Engineer: The site on CutA1, a divalent ion tolerance protein from Nitratidesulfovibrio, mixes charged side chains with small hydrophobic patches across helices and loops. How does a nanobody cover the patches without burying unpaired charges?

The target is: MAVIVYMTAPNPEEAERIGRILVERRLAACVNVLGSIRSIYHWAGDIQTETETAFIAKTTDALVPALTEAVLQLHPYEVPCVATLPITGGSAAFLGWIDEVTRKEP

The starting nanobody, numbered sequentially along its chain, is: QVQLVESGGGLVQAGGSLRLSCAASGSSVEDYQIGWYRQAPGKQRELVAAIFRDGDTLYADSVKGRFTLSRDNAKNTVYLQMNSLKPEDTAVYYCNVLDDDDYWGQGTQVTVSS

Modelled complex:
Amino acid sequence: MAVIVYMTAPNPEEAERIGRILVERRLAACVNVLGSIRSIYHWAGDIQTETETAFIAKTTDALVPALTEAVLQLHPYEVPCVATLPITGGSAAFLGWIDEVTRKEP
Amino acid sequence: QVQLVESGGGLVQAGGSLRLSCAASGSSVEDYQIGWYRQAPGKQRELVAAIFRDGDTLYADSVKGRFTLSRDNAKNTVYLQMNSLKPEDTAVYYCNVLDDDDYWGQGTQVTVSS
Repeated sequence: MAVIVYMTAPNPEEAERIGRILVERRLAACVNVLGSIRSIYHWAGDIQTETETAFIAKTTDALVPALTEAVLQLHPYEVPCVATLPITGGSAAFLGWIDEVTRKEP
Repeated sequence: QVQLVESGGGLVQAGGSLRLSCAASGSSVEDYQIGWYRQAPGKQRELVAAIFRDGDTLYADSVKGRFTLSRDNAKNTVYLQMNSLKPEDTAVYYCNVLDDDDYWGQGTQVTVSS
């Protein structure tokens, strides 16, 4: 049904660029650019610390495959973070809006 | 409401080509965003390629450079041109609108022999 897709980007400009395309293609109902984060992770045998930008998309289960492929193609990283979280409830009007704007048929 | 029917599958040798068709009825195909998906035995269905209303396309990494999506609005059909086929491309292929996971057609079988 409705899902949140958690993503990261190297900077807010890339997050906004990707997010705009996802909304324009109706792959997401909306995208929130959450701001700066500190990422701590293993890479190439070392622990890395980087500053990144977190952003999320609100969309539907049906669109996750297309959204994921679009982000992989658009993203500057070789292995970008794209992870889905189910929305288990919320206001009916908002959840209905997600369905409506992403399912828009002519 | 649009209805989509897949066709064009068959048996082909590795390195060969096939063109799949996704024929639309009930509505104009150009008003929809269409994806091709495939499902190999024992595997999850995966998106292979998508075409957006403006004609822009996107491809899974596994097929990029080998598969080409196109849309012929006069014939109300989306085509998937599959070149340089590999045995790993063997699957049932489905087309569907990107925002619909409720109904899937029968699909069209593509078998690539070594």

Analyst: Every structure and binding effect here comes from a prediction model, not a laboratory measurement. Initially, the binder's CDR2 meets target R25 and L27, CDR1 reaches E105 and P106, and CDR3 lies against A62, L63, A66 and R103.

Engineer: What do D54L in CDR2 and D100T and D101P in CDR3 do?

Analyst: The variant is predicted to bind more weakly, with no reliable placement. Leucine cannot keep D54's salt bridge to target R25, a plausible cost, though both CDR3 aspartates beside target A62 also change.

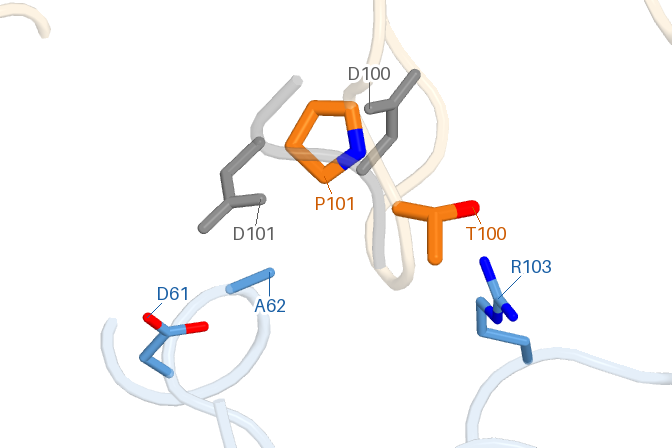
Binder D101P and D100T near target D61, A62 and R103, with old side chains gray, new ones orange and target residues blue. Throughout, dashed lines are the polar contacts of just the one model drawn; only those that persist from model to model count as bonds in the text.

Engineer: And F52Y, L98M and D101F?

Analyst: They are strongly disfavored by the calculation, and the pose is uncertain. Binder F52 rests against target R25 and L27, L98 against A66, and D101 against A62. Added bulk may crowd these spots.

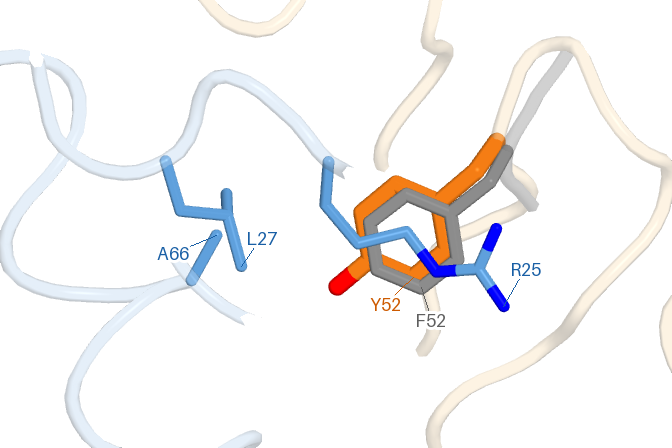
F52Y overlaid on the earlier pose, near target R25, L27 and A66.

Engineer: What about L98G with D101T?

Analyst: Predicted affinity is much lower, without a dependable pose. Glycine removes the side chain covering target A66 and may loosen CDR3, but its effect is inseparable from the threonine's.

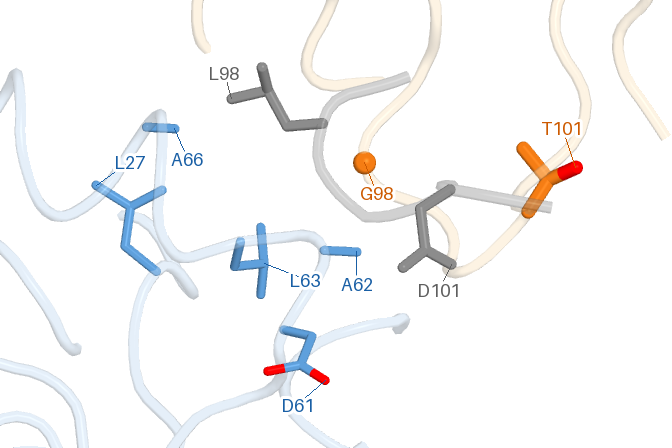
L98G and D101T overlaid on the earlier pose, near target A62, L63 and A66.

Engineer: How do D31S, F52P and D99E fare?

Analyst: They are predicted to be very damaging, leaving the arrangement unresolved. The original residues touch target P106, R25 and L27, and L63 and R103, respectively. Proline removes an aromatic ring and constrains the backbone, making it one suspect.

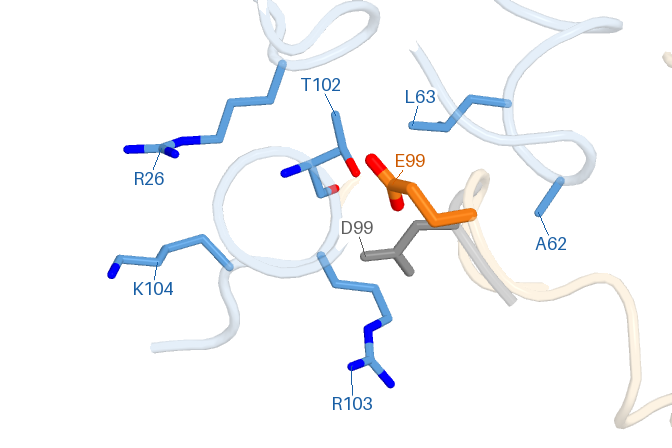
D99E overlaid on the earlier pose, near target L63, T102 and R103.

Engineer: Next, Y59N in CDR2 with D99S?

Analyst: This pair is predicted to bind more tightly and becomes the current lead. Binder Y59 only grazes target E69 and Q73, whereas N59 hydrogen-bonds to Q73 through its backbone. S99 keeps the contacts with L63 and R103, and a small neutral residue may be easier to bury beside leucine. Either mutation could be responsible.

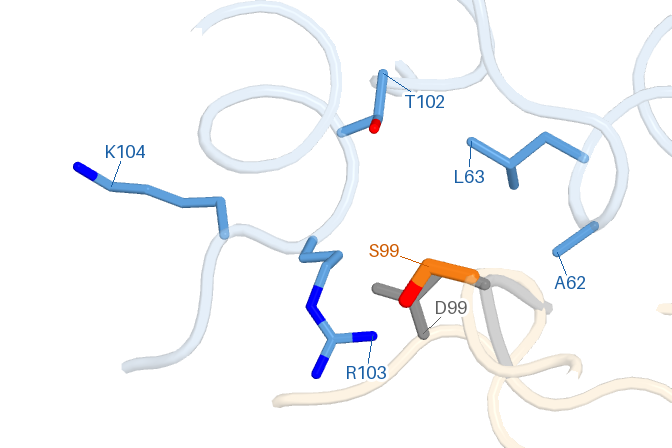
D99S near target L63, T102 and R103.

Engineer: Then D31K and Y32R in CDR1, with T57D in CDR2?

Analyst: They are predicted to be advantageous, and all join the current lead. The old CDR1 residues only skim target P106 and E105. Now K31 and R32 lie against P106, and R32 forms a salt bridge with E105, suggesting positive charge suits this loop. D57 adds a faint touch on Q73, while binder R53 and A60 gain contact with target R26 and E69.

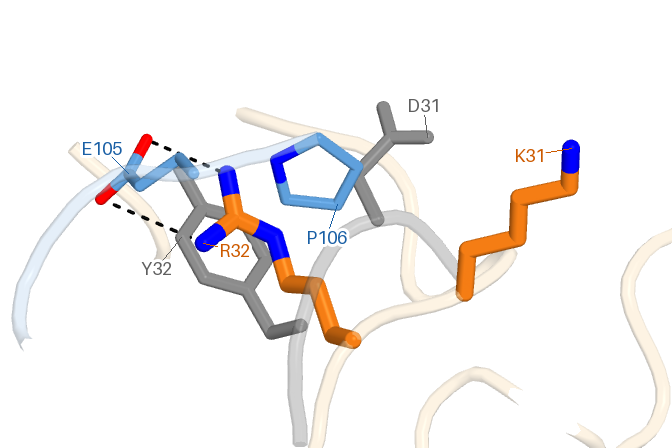
Y32R and D31K beside target E105 and P106.

Engineer: What of E30P in CDR1 with S99D?

Analyst: Predicted affinity is far lower. Position 30 loses its light touch on target P106, and binder R32 loses P106 too. D99 retains serine's contacts, including a backbone hydrogen bond to R103, and R53 gains hydrogen bonds, so contacts explain the drop poorly.

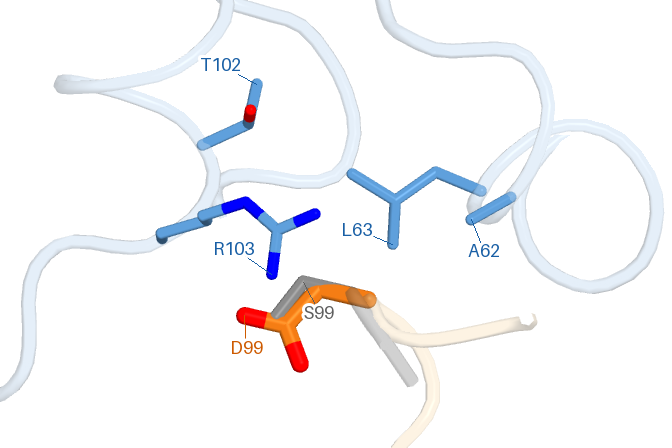
S99D near target A62, L63 and R103.

Engineer: And S99D paired with D57T?

Analyst: That is also predicted to be very harmful. T57 leaves target Q73, and binder R53 leaves R26. D99 stays against L63 and R103 but trades the R103 hydrogen bond for one to K104's backbone. Both losing rounds share this aspartate, which implicates it without isolating it.

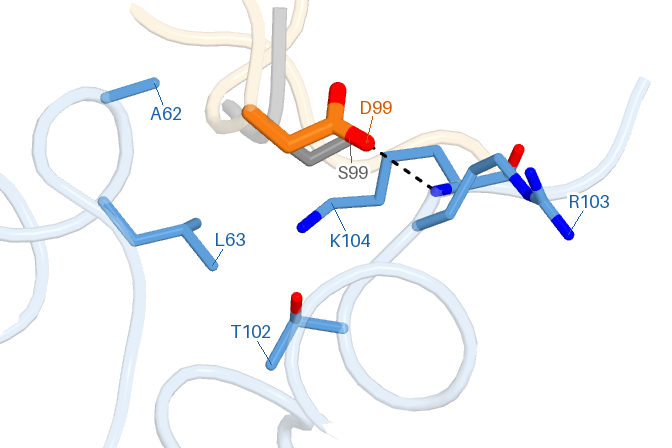
S99D near target L63, R103 and K104.

Engineer: How about E30F with S99N?

Analyst: The calculation strongly disfavors them. F30 finds no steady partner. N99 keeps L63 and R103 but hydrogen-bonds to target T102's backbone, while binder K31 and R32 lose P106 and R53 loses R26. Asparagine is neutral, so size may matter at 99, unless F30 is responsible.

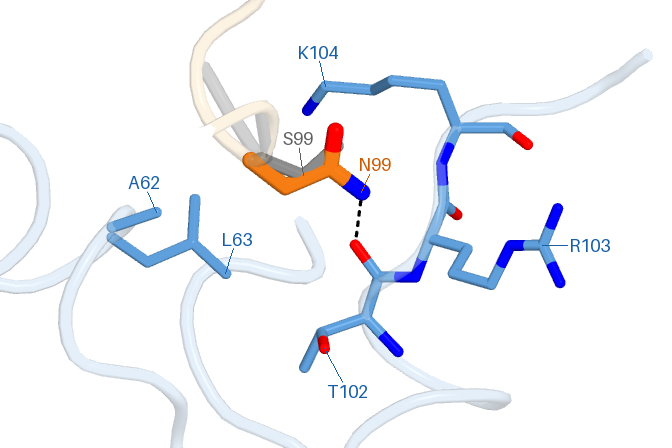
S99N near target L63, T102 and R103.

Engineer: What happens with F52P and D54I?

Analyst: The variant is predicted to bind far more weakly, with no trustworthy pose. It gives up both the ring against target R25 and L27 and a charge partner for R25, probably undermining the CDR2 anchor.

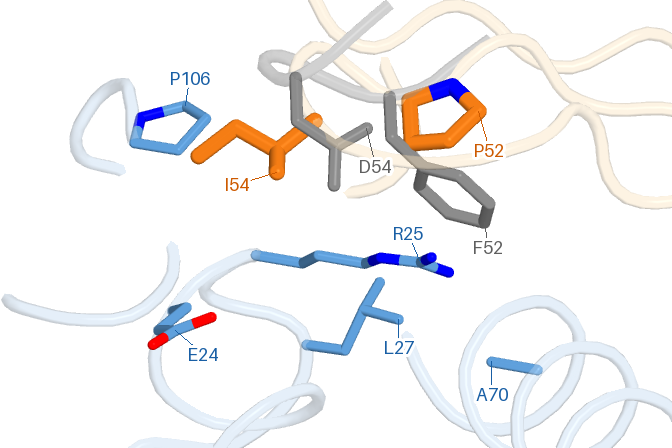
F52P and D54I near target R25 and L27.

Engineer: And D54G, S99I and D101G?

Analyst: Predicted affinity falls steeply, and the placement is doubtful. D101G removes an acid near target D61, which could ease repulsion, but also its contact with A62. Meanwhile D54's salt bridge goes, and isoleucine may crowd L63 and R103.

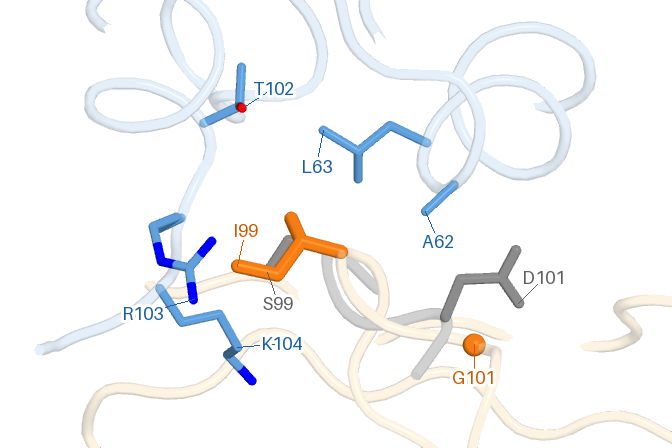
S99I and D101G near target A62, L63 and R103.

Engineer: What about R32I, R53S and L98V?

Analyst: Together they are predicted to be very damaging. I32 touches target E105 without pairing with its charge, and loses P106. S53 shifts from R26 to P106, and V98 reaches L63 as well as A66. Binder K31, A60 and S99 lose contacts, so scattered gains and relief from R26's like charge apparently cannot compensate.

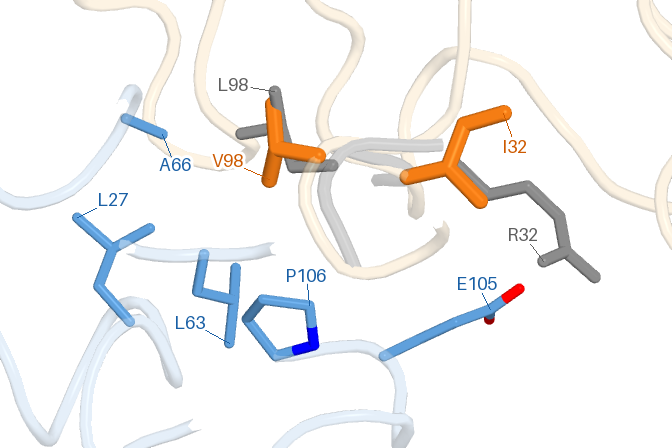
L98V and R32I near target L63, A66, E105 and P106.

Engineer: Next, Q33N in CDR1 with L58I in CDR2?

Analyst: These are favored by the calculation, and the current lead takes both. The shorter N33 preserves the hydrogen bond to target R25's backbone. I58 keeps E69 and exchanges A70 for Q73, while binder F52 picks up A70 and D54 nestles against R25. The pair may let CDR2 seat more closely.

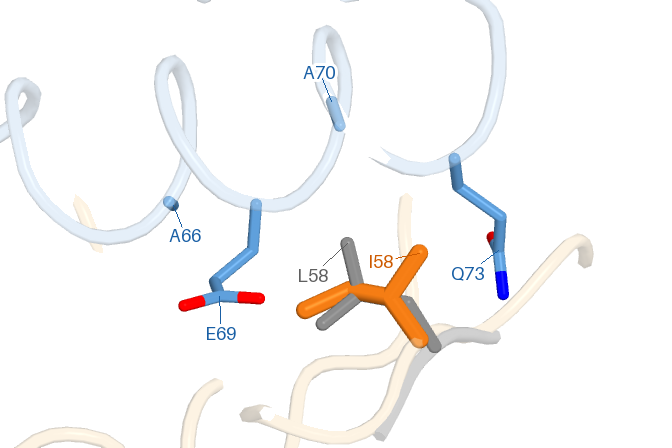
L58I beside target E69, A70 and Q73.

Engineer: How do D56H and I58F do?

Analyst: They are predicted to bind much more weakly. Binder D56's salt bridge with target R25 dwindles to a glancing histidine contact. F58 moves from Q73 to A66, keeping E69. Binder D57 gains a backbone hydrogen bond to Q73, apparently too little to offset these changes.

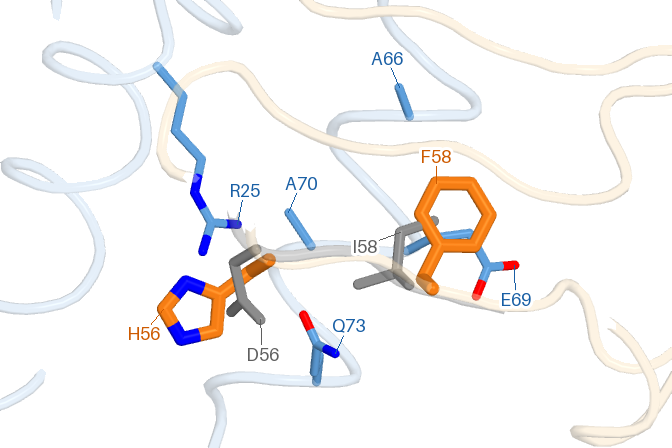
I58F and D56H near target R25, A66 and E69.

Engineer: And K31R, F52H and I58R?

Analyst: The set is predicted to be highly harmful, with no convincing pose. K31 only brushes target P106 by now, so the likelier cost is putting polar groups where F52 meets L27 and A70 and where I58 meets E69 and Q73.

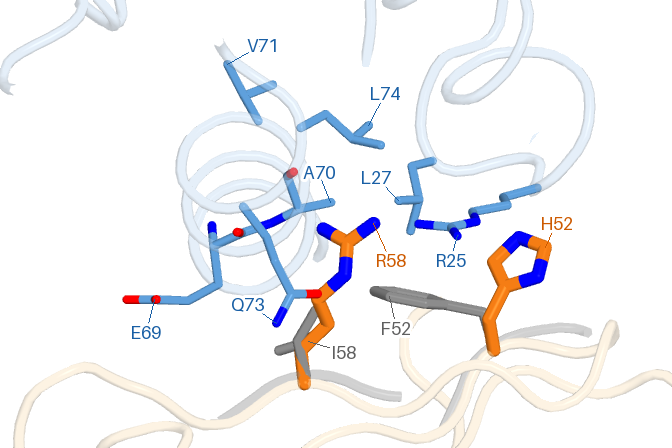
F52H and I58R overlaid on the earlier pose, near target R25, L27, E69 and Q73.

Engineer: What about N33D with D54Y?

Analyst: Predicted affinity is far lower and the geometry unclear. Aspartate cannot donate a hydrogen bond to target R25's backbone as asparagine can, and tyrosine forfeits D54's salt bridge.

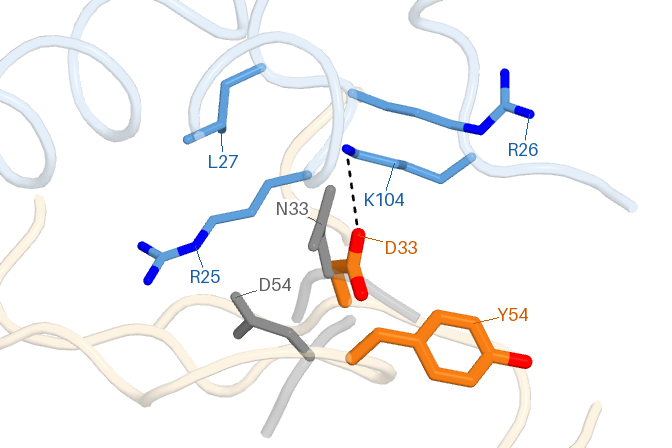
N33D and D54Y near target R25, R26 and L27.

Engineer: Then F52Q with D54E?

Analyst: They are heavily disfavored by the calculation, without a settled pose. Glutamate keeps the charge that pairs with target R25, but its length may not fit, or losing F52's ring against L27 and A70 may suffice.

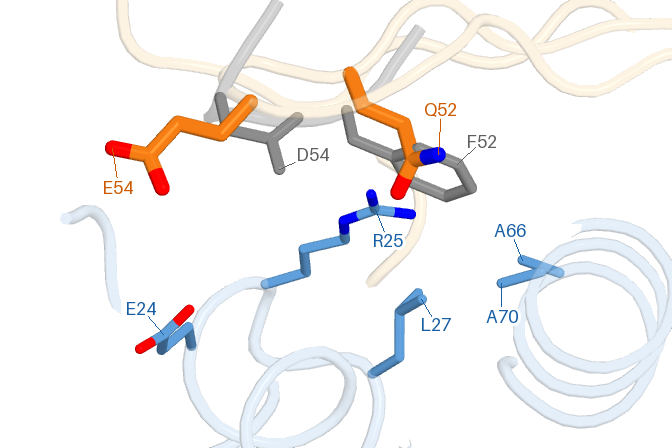
F52Q and D54E near target R25, L27 and A70.

Engineer: How about R32S, I58P and D102L?

Analyst: These are predicted to be severely damaging, and the orientation is uncertain. Serine abandons the salt bridge with target E105, and proline may distort the strand facing E69 and Q73. Binder D102, in CDR3, has only marginal contact with R103 to lose.

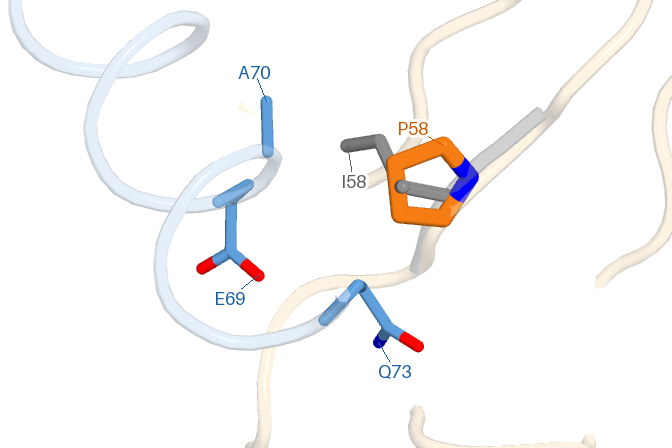
I58P beside target E69, A70 and Q73.

Engineer: And N33L with L98V?

Analyst: Much weaker binding is predicted, with no credible placement. Leucine cannot make N33's hydrogen bond to target R25, and valine shortens the side chain over A66. Either could matter.

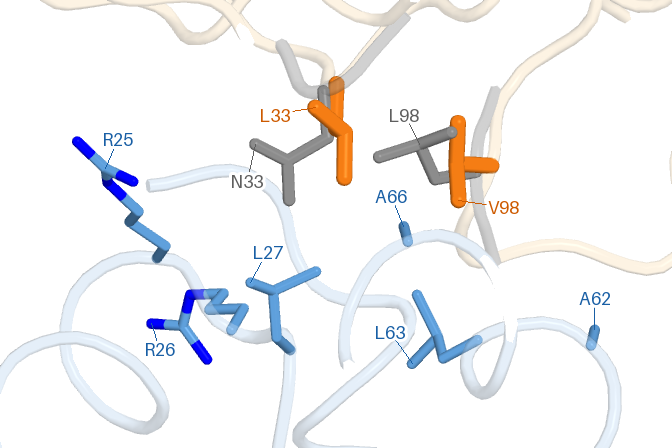
L98V and N33L near target R25, L63 and A66.

Engineer: Which design comes out best, then?

Analyst: The one carrying D31K, Y32R, Q33N, T57D, L58I, Y59N and D99S. It is predicted to bind far more tightly than the start, with a confidently modelled interface.

Its sequence is: QVQLVESGGGLVQAGGSLRLSCAASGSSVEKRNIGWYRQAPGKQRELVAAIFRDGDDINADSVKGRFTLSRDNAKNTVYLQMNSLKPEDTAVYYCNVLSDDDYWGQGTQVTVSS

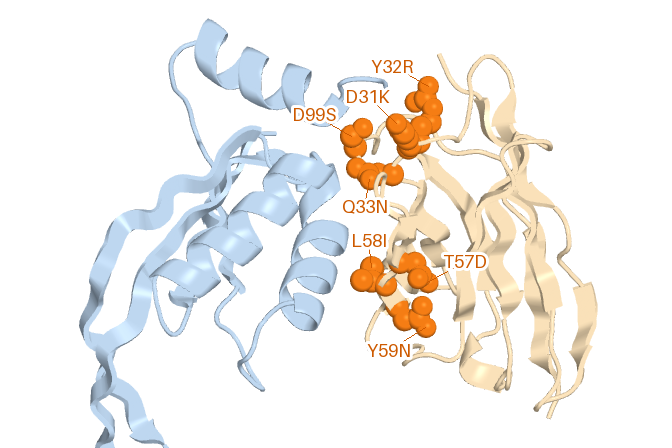
The final complex, with target pale blue, binder pale orange and side chains differing from the start as orange spheres.

Engineer: What does this target want from a binder?

Analyst: The predictions favor surrounding target R25: aspartates at binder 54 and 56 for its charge, asparagine at 33 for its backbone, and phenylalanine at 52, which also covers L27 and A70. They favor arginine at 32 for E105, and small, neutral serine at 99 beside L63 and R103. Aliphatic L47, I58 and L98 cover the helical face from P65 to Q73.

They disfavor stripping those charge partners, replacing F52, enlarging 99, shrinking 98, or putting aromatic, charged or proline residues at 58. Binder R53 and D101 sit near like charges, yet no variant replacing them is favored. Because mutations always come in groups, each single-position preference remains an inference.